Redesigning a minibinder against a bacterial acylphosphatase

Target acylphosphatase: MNESVRLTAWVRGRVQGVGFRWYTRANALRIGELAGFASNLEDGRVQVVAEGPKVGCEELLAWLRTGDTPGRVDGVTEIWDTPRGGYDSFEIR

Starting minibinder: EDIKERVLSDPENRERKERLKSGNLPDEAVIALGASFFSAVESEEDKERFKEKLRTDPFMRRLVRKFAEILGVPPEEVLEDFLRDL

Backbone model:
Amino acid sequence: MNESVRLTAWVRGRVQGVGFRWYTRANALRIGELAGFASNLEDGRVQVVAEGPKVGCEELLAWLRTGDTPGRVDGVTEIWDTPRGGYDSFEIR
Amino acid sequence: EDIKERVLSDPENRERKERLKSGNLPDEAVIALGASFFSAVESEEDKERFKEKLRTDPFMRRLVRKFAEILGVPPEEVLEDFLRDL
């Protein structure tokens, strides 16, 4: 039985204005059982929050780091935490 | 120069295009193909040409439609947001 976790990732690079949040949502939905959001930050990064099974969050993180992402990812910083809840689906903010 | 030609110069993406036409492209590859177009946009001229293709090119419209199906939303919603964000 897999416990839910919370992934928060900050993505640097040419990641705004390239559809990055939409593609993150599409991947989260494809992976399944992930809820959270992707948001553009004022400093040019994209913040990704995903809650769900650890395997799914790890798959999403791997895609953010090295997957066929839109734009160009220059780096990802992440933290792991316990779920906070309150997400119905994976949204674009 | 046409970003569609740049993207499709990759044999893997050319194969994905053909599989998209036949309806045999898995979701992961739809995502990868679509992402390739956004990655190929490098200049303001590229952005404007890409926006025009999104509005008018039958292949791009098919790709947006399949992408929207993965998302569970109307294709028009995705298209409008892409045009706004680019």

Every structure and every effect on binding described here is a computed prediction, not a measurement.

Is a colleague right to expect I3→L to bind more poorly than the reference, meaning the best design so far? Result: no, predicted binding is comparable. Neither side chain makes lasting contact with the target from this spot in the binder's first helix. The starting design remains the reference.

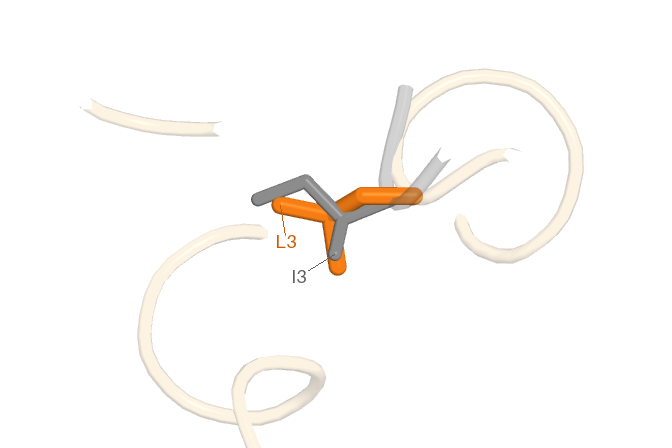
Close-up of I3→L, with no target residue near enough to draw; throughout the close-ups, old side chains are gray, new ones orange and target residues blue. Each close-up shows one of several predicted models, with close polar atoms joined by dashes; the text follows the consensus of the predictions, so the two can differ.

Is K21→E + V64→L likely to gain or lose affinity? Result: a gain is predicted, and this becomes the reference. These positions, in the binder's second and fifth helices, have no consistent target contact before or after. Contacts do not explain the gain, and neither replacement can be credited alone.

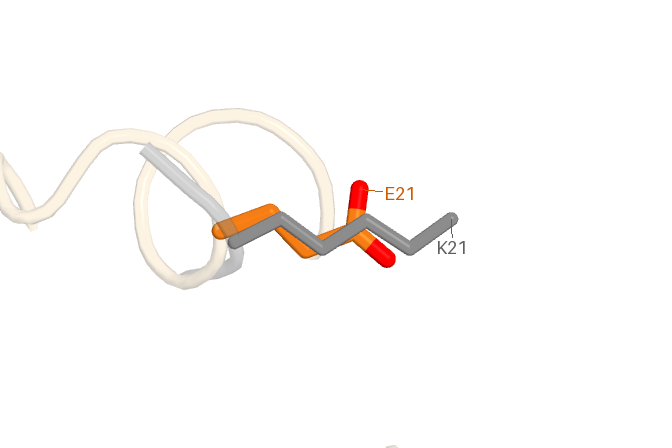
Close-up of K21→E, with no target residue near enough to draw.

Does S39→G + L86→V compromise predicted binding? Result: yes, severely, and the pair is dropped. No reliable complex emerges. In the binder's third helix, S39 hydrogen-bonds through its backbone to the target's R14 and also bonds to the backbone of target T69 and G71. The binder's terminal L86 only grazes target G17. Glycine may loosen the helix, but this step cannot separate the two replacements.

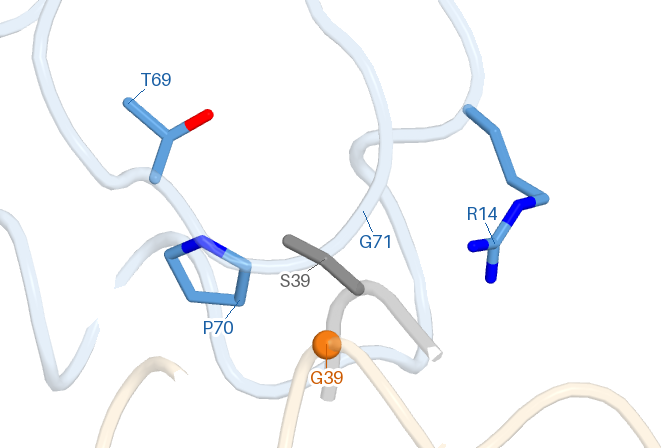
Close-up of S39→G with target R14, T69, P70 and G71.

Should we expect S39→A to bind more poorly? Result: no, modelled binding is similar, and the reference stands. Alanine keeps the backbone bond to target R14 while giving up those to T69 and G71. The serine hydroxyl therefore seems dispensable, and its loss alone is unlikely to explain the previous step.

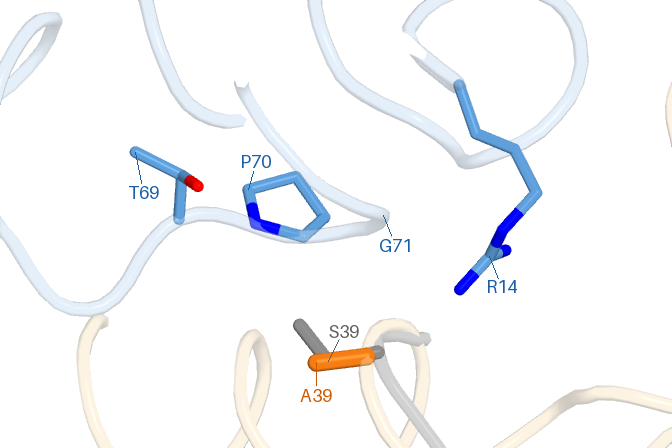
Close-up of S39→A with target R14, T69, P70 and G71.

Would I3→L gain or lose affinity now that the reference carries E21 and L64? Result: likely neither; predicted affinity holds. The position again stays clear of the target, and I3 is kept.

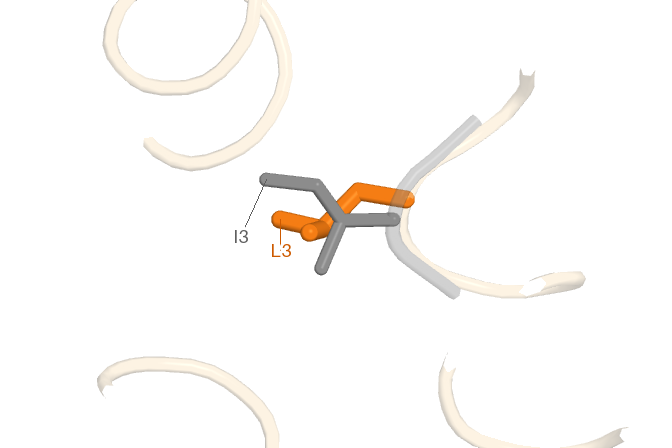
Close-up of I3→L, with no target residue near enough to draw.

Does E28→D compromise binding? Result: no, it is predicted to match the reference, which is retained. The binder's E28, in the third helix, rests against target R30. Aspartate preserves that contact and the negative charge, so the shorter reach appears to matter little.

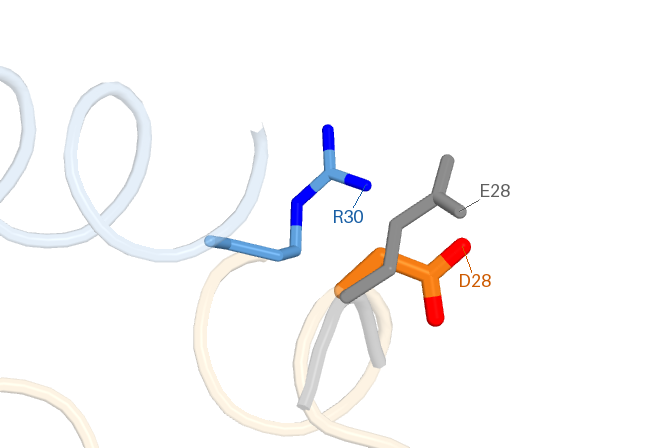
Close-up of E28→D with target R30.

Is it fair to expect weaker binding from A35→F? Result: yes, predicted binding is far weaker, and A35 stays. This third-helix alanine nestles among the target's Y23, T69 and P70. With phenylalanine, the binder cannot be placed with confidence, probably because the ring is too large for the space between the target's helix and loop.

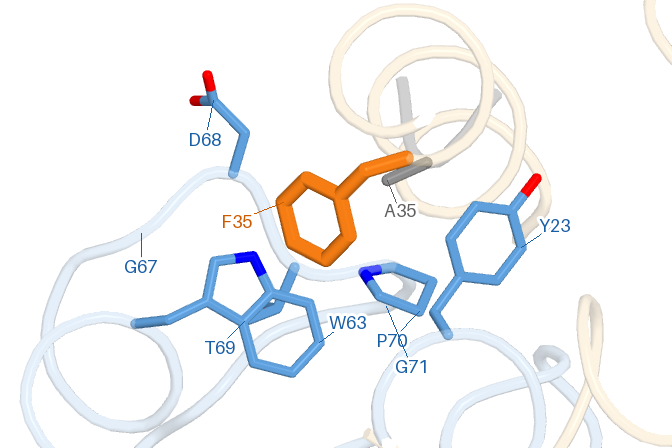
Close-up of A35→F laid onto the earlier design's pose, with target residues including Y23, T69 and P70.

Is E28→K + G34→T likely to gain or lose affinity? Result: a large loss is predicted, and neither replacement is kept. The binder's E28 touches target R30, and its G34 makes a backbone hydrogen bond to target Y23, but the variant has no dependable binding arrangement. Lysine could repel R30, and threonine could crowd Y23; either or both may be responsible.

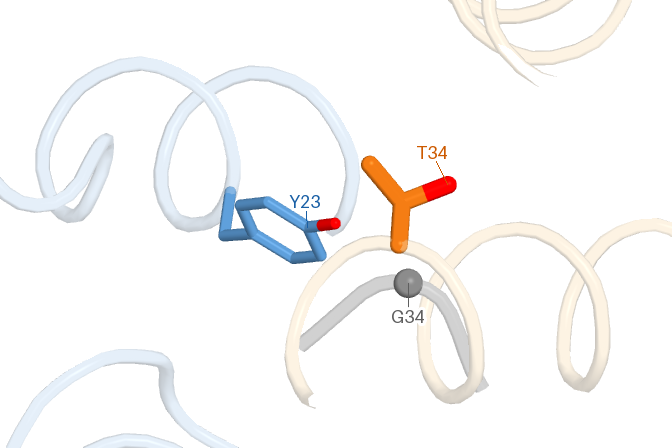
Close-up of G34→T with target Y23.

Does A35→V compromise predicted binding? Result: yes, heavily, so it is discarded. Valine still meets target Y23 and P70 but trades T69 for D68. Nearby, the binder's D27, I31 and A32 lose contact with target R30, N27 and D68, respectively. New salt bridges from binder E77 and D81 to target R25 do not compensate. As with phenylalanine, added bulk seems to unseat the third helix.

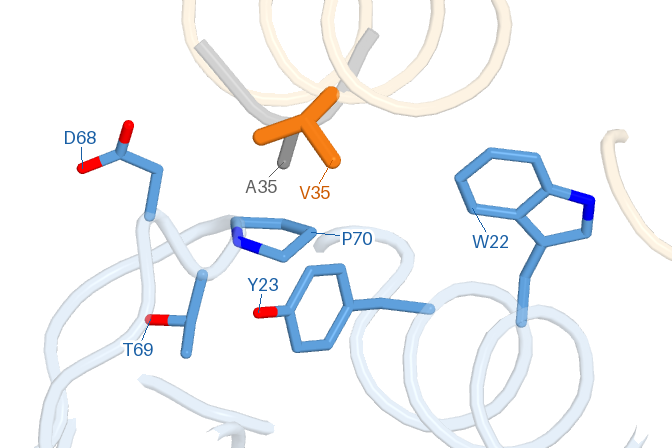
Close-up of A35→V with target W22, Y23, D68, T69 and P70.

Would a colleague be right to expect A32→E to bind more poorly? Result: yes, much more poorly in the prediction, and A32 stays. This third-helix alanine lies against target D68. Glutamate keeps the contact but brings one negative charge close to another, making repulsion the likely cause.

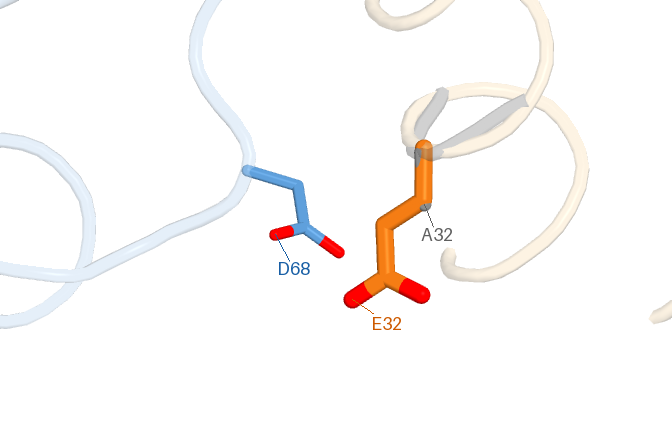
Close-up of A32→E with target D68.

Is affinity likely to rise or fall with F82→Y? Result: it is predicted to fall sharply, leaving the reference unchanged. F82, in the binder's sixth helix, leans on target W22. Tyrosine keeps that contact and also touches and hydrogen-bonds to target Y23. However, binder F38 loses target P70, binder F67 loses W22, and binder V41 loses its backbone bond to R14. Accommodating the hydroxyl may cost more than its bond returns.

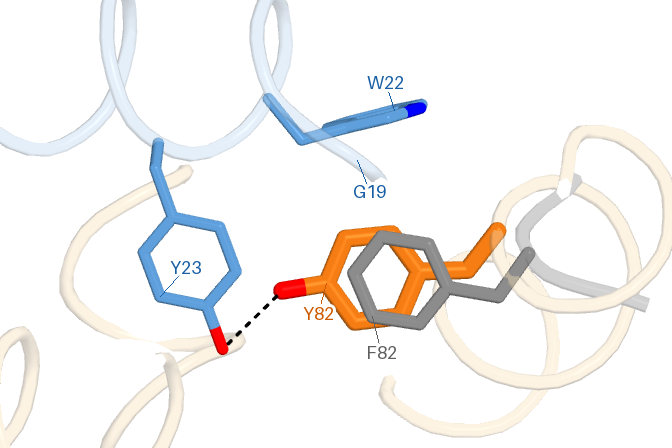
Close-up of F82→Y with target G19, W22 and Y23.

Does K53→Y compromise binding? Result: no, it is a predicted improvement and becomes the reference. Neither residue engages the target from this position in the binder's fourth helix. Elsewhere, binder E77 now meets target W22, and binder D85 exchanges its salt bridge with R21 for contact with G17. The binder's F38 loses target G19, and its V41 loses the bond to R14. Any benefit appears indirect, and these shifts do not clearly explain it.

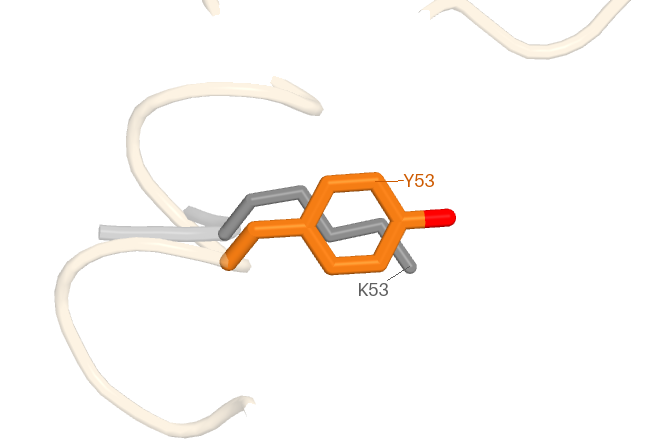
Close-up of K53→Y, with no target residue near enough to draw.

Should we expect L71→F to bind more poorly? Result: yes, modelled binding is far worse, and L71 stays. From the binder's fifth helix, leucine fits against target W22, R25 and A26. Phenylalanine swaps R25 for R30, while binder D27 and E28 lose R30 and binder I31 loses A26. The larger ring seems to displace its neighbors, despite new backbone bonds from binder I31 and A35 to target Y23.

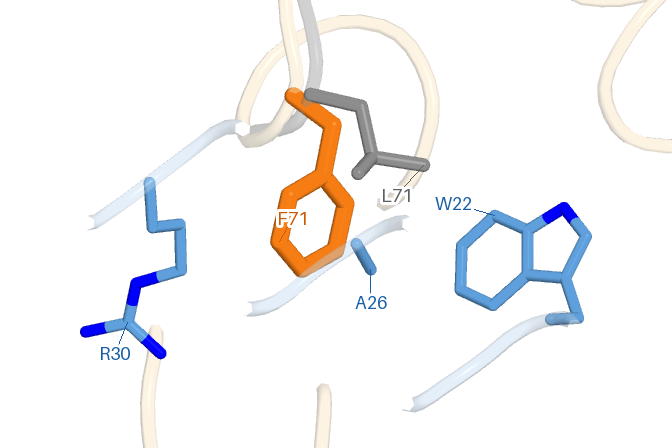
Close-up of L71→F, with the old binder laid onto the new pose, showing target W22, A26 and R30.

Is V41→A + I70→V likely to gain or lose affinity? Result: probably neither; predicted affinity holds, and the reference is unchanged. Alanine, like V41 before it, only brushes target R14 from a binder loop. In the fifth helix, valine preserves I70's hydrophobic contact with target A26. The binder's E42 picks up a salt bridge to R14, without a clear net benefit.

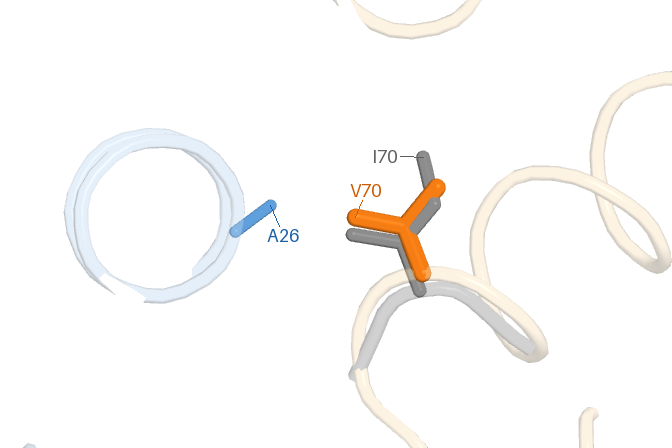
Close-up of I70→V with target A26.

Does E28→R + I70→T compromise predicted binding? Result: yes, greatly, and both are dropped. Arginine forms a salt bridge with target E59 but puts a positive charge beside target R30. Threonine still touches target A26, though its polar side chain may suit that methyl group less well than isoleucine or valine. Repulsion would fit the earlier loss involving E28→K, but neither positive residue is tested alone.

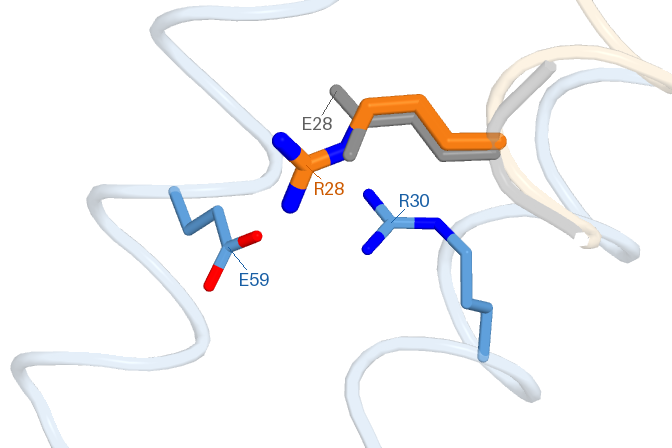
Close-up of E28→R with target R30 and E59.

Is it right to expect weaker binding from E28→Y? Result: no, computed binding is comparable, and E28 stays. Tyrosine lies against target R30 as glutamate does, which suggests that this position needs no negative charge and has room for a ring.

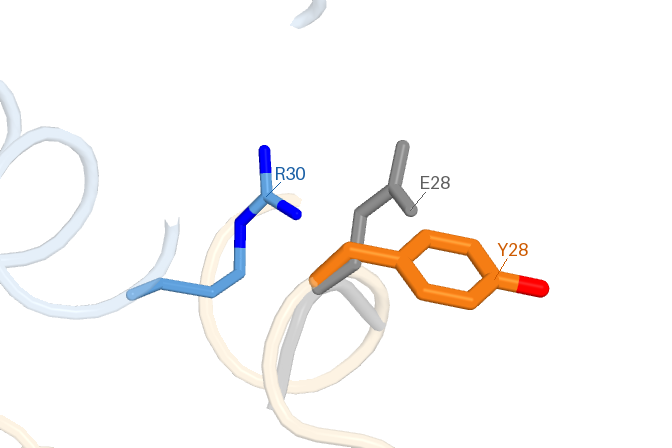
Close-up of E28→Y with target R30.

Is I31→Y + L71→Y likely to gain or lose affinity? Result: a large loss is predicted, so the pair is discarded. The binder's I31 sits against target Y23, A26 and N27. Its replacement hydrogen-bonds to Y23, N27, W63 and the backbone of D68, while binder Y71 keeps A26 but loses W22 and R25. The binder shifts, its D27 and E28 leaving target R30 and its A32 leaving D68. Excess bulk would agree with L71→F, though the blame cannot be divided.

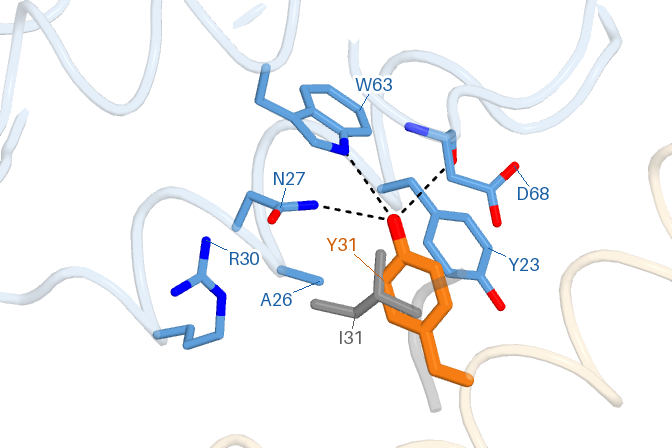
Close-up of I31→Y with target Y23, A26, N27, R30, W63 and D68.

The best design overall carries K21→E + V64→L + K53→Y. It is predicted to bind far better than the starting design, with a confidently modelled interface, although none of these replacements makes lasting contact with the target.

Final minibinder: EDIKERVLSDPENRERKERLESGNLPDEAVIALGASFFSAVESEEDKERFKEYLRTDPFMRRLLRKFAEILGVPPEEVLEDFLRDL

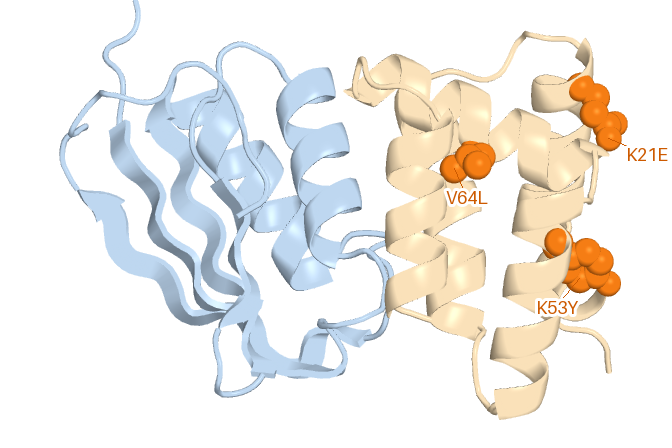
The whole final complex, with the target pale blue, the binder pale orange and side chains that differ from the start as orange spheres.

For this target, the predictions favor a close hydrophobic fit around its W22, Y23 and A26 and the neighboring loop from D68 to G71. The binder supplies this through I31, A35 and F38 in the third helix, F67, I70 and L71 in the fifth, and V78 and F82 in the sixth. At the edges, binder S39 hydrogen-bonds to target R14, T69 and G71, and binder D81 to target W22.

On the binder, the predictions favor alanine at 35, a small uncharged residue at 32, leucine over an aromatic ring at 71, and phenylalanine over tyrosine at 82. They tolerate serine or alanine at 39, isoleucine or valine at 70, and an acidic residue or tyrosine at 28. They argue against added bulk in the tightly fitted center, negative charge facing target D68 and, less certainly, positive charge facing target R30. New hydrogen bonds and salt bridges do not appear to make up for disturbing that fit.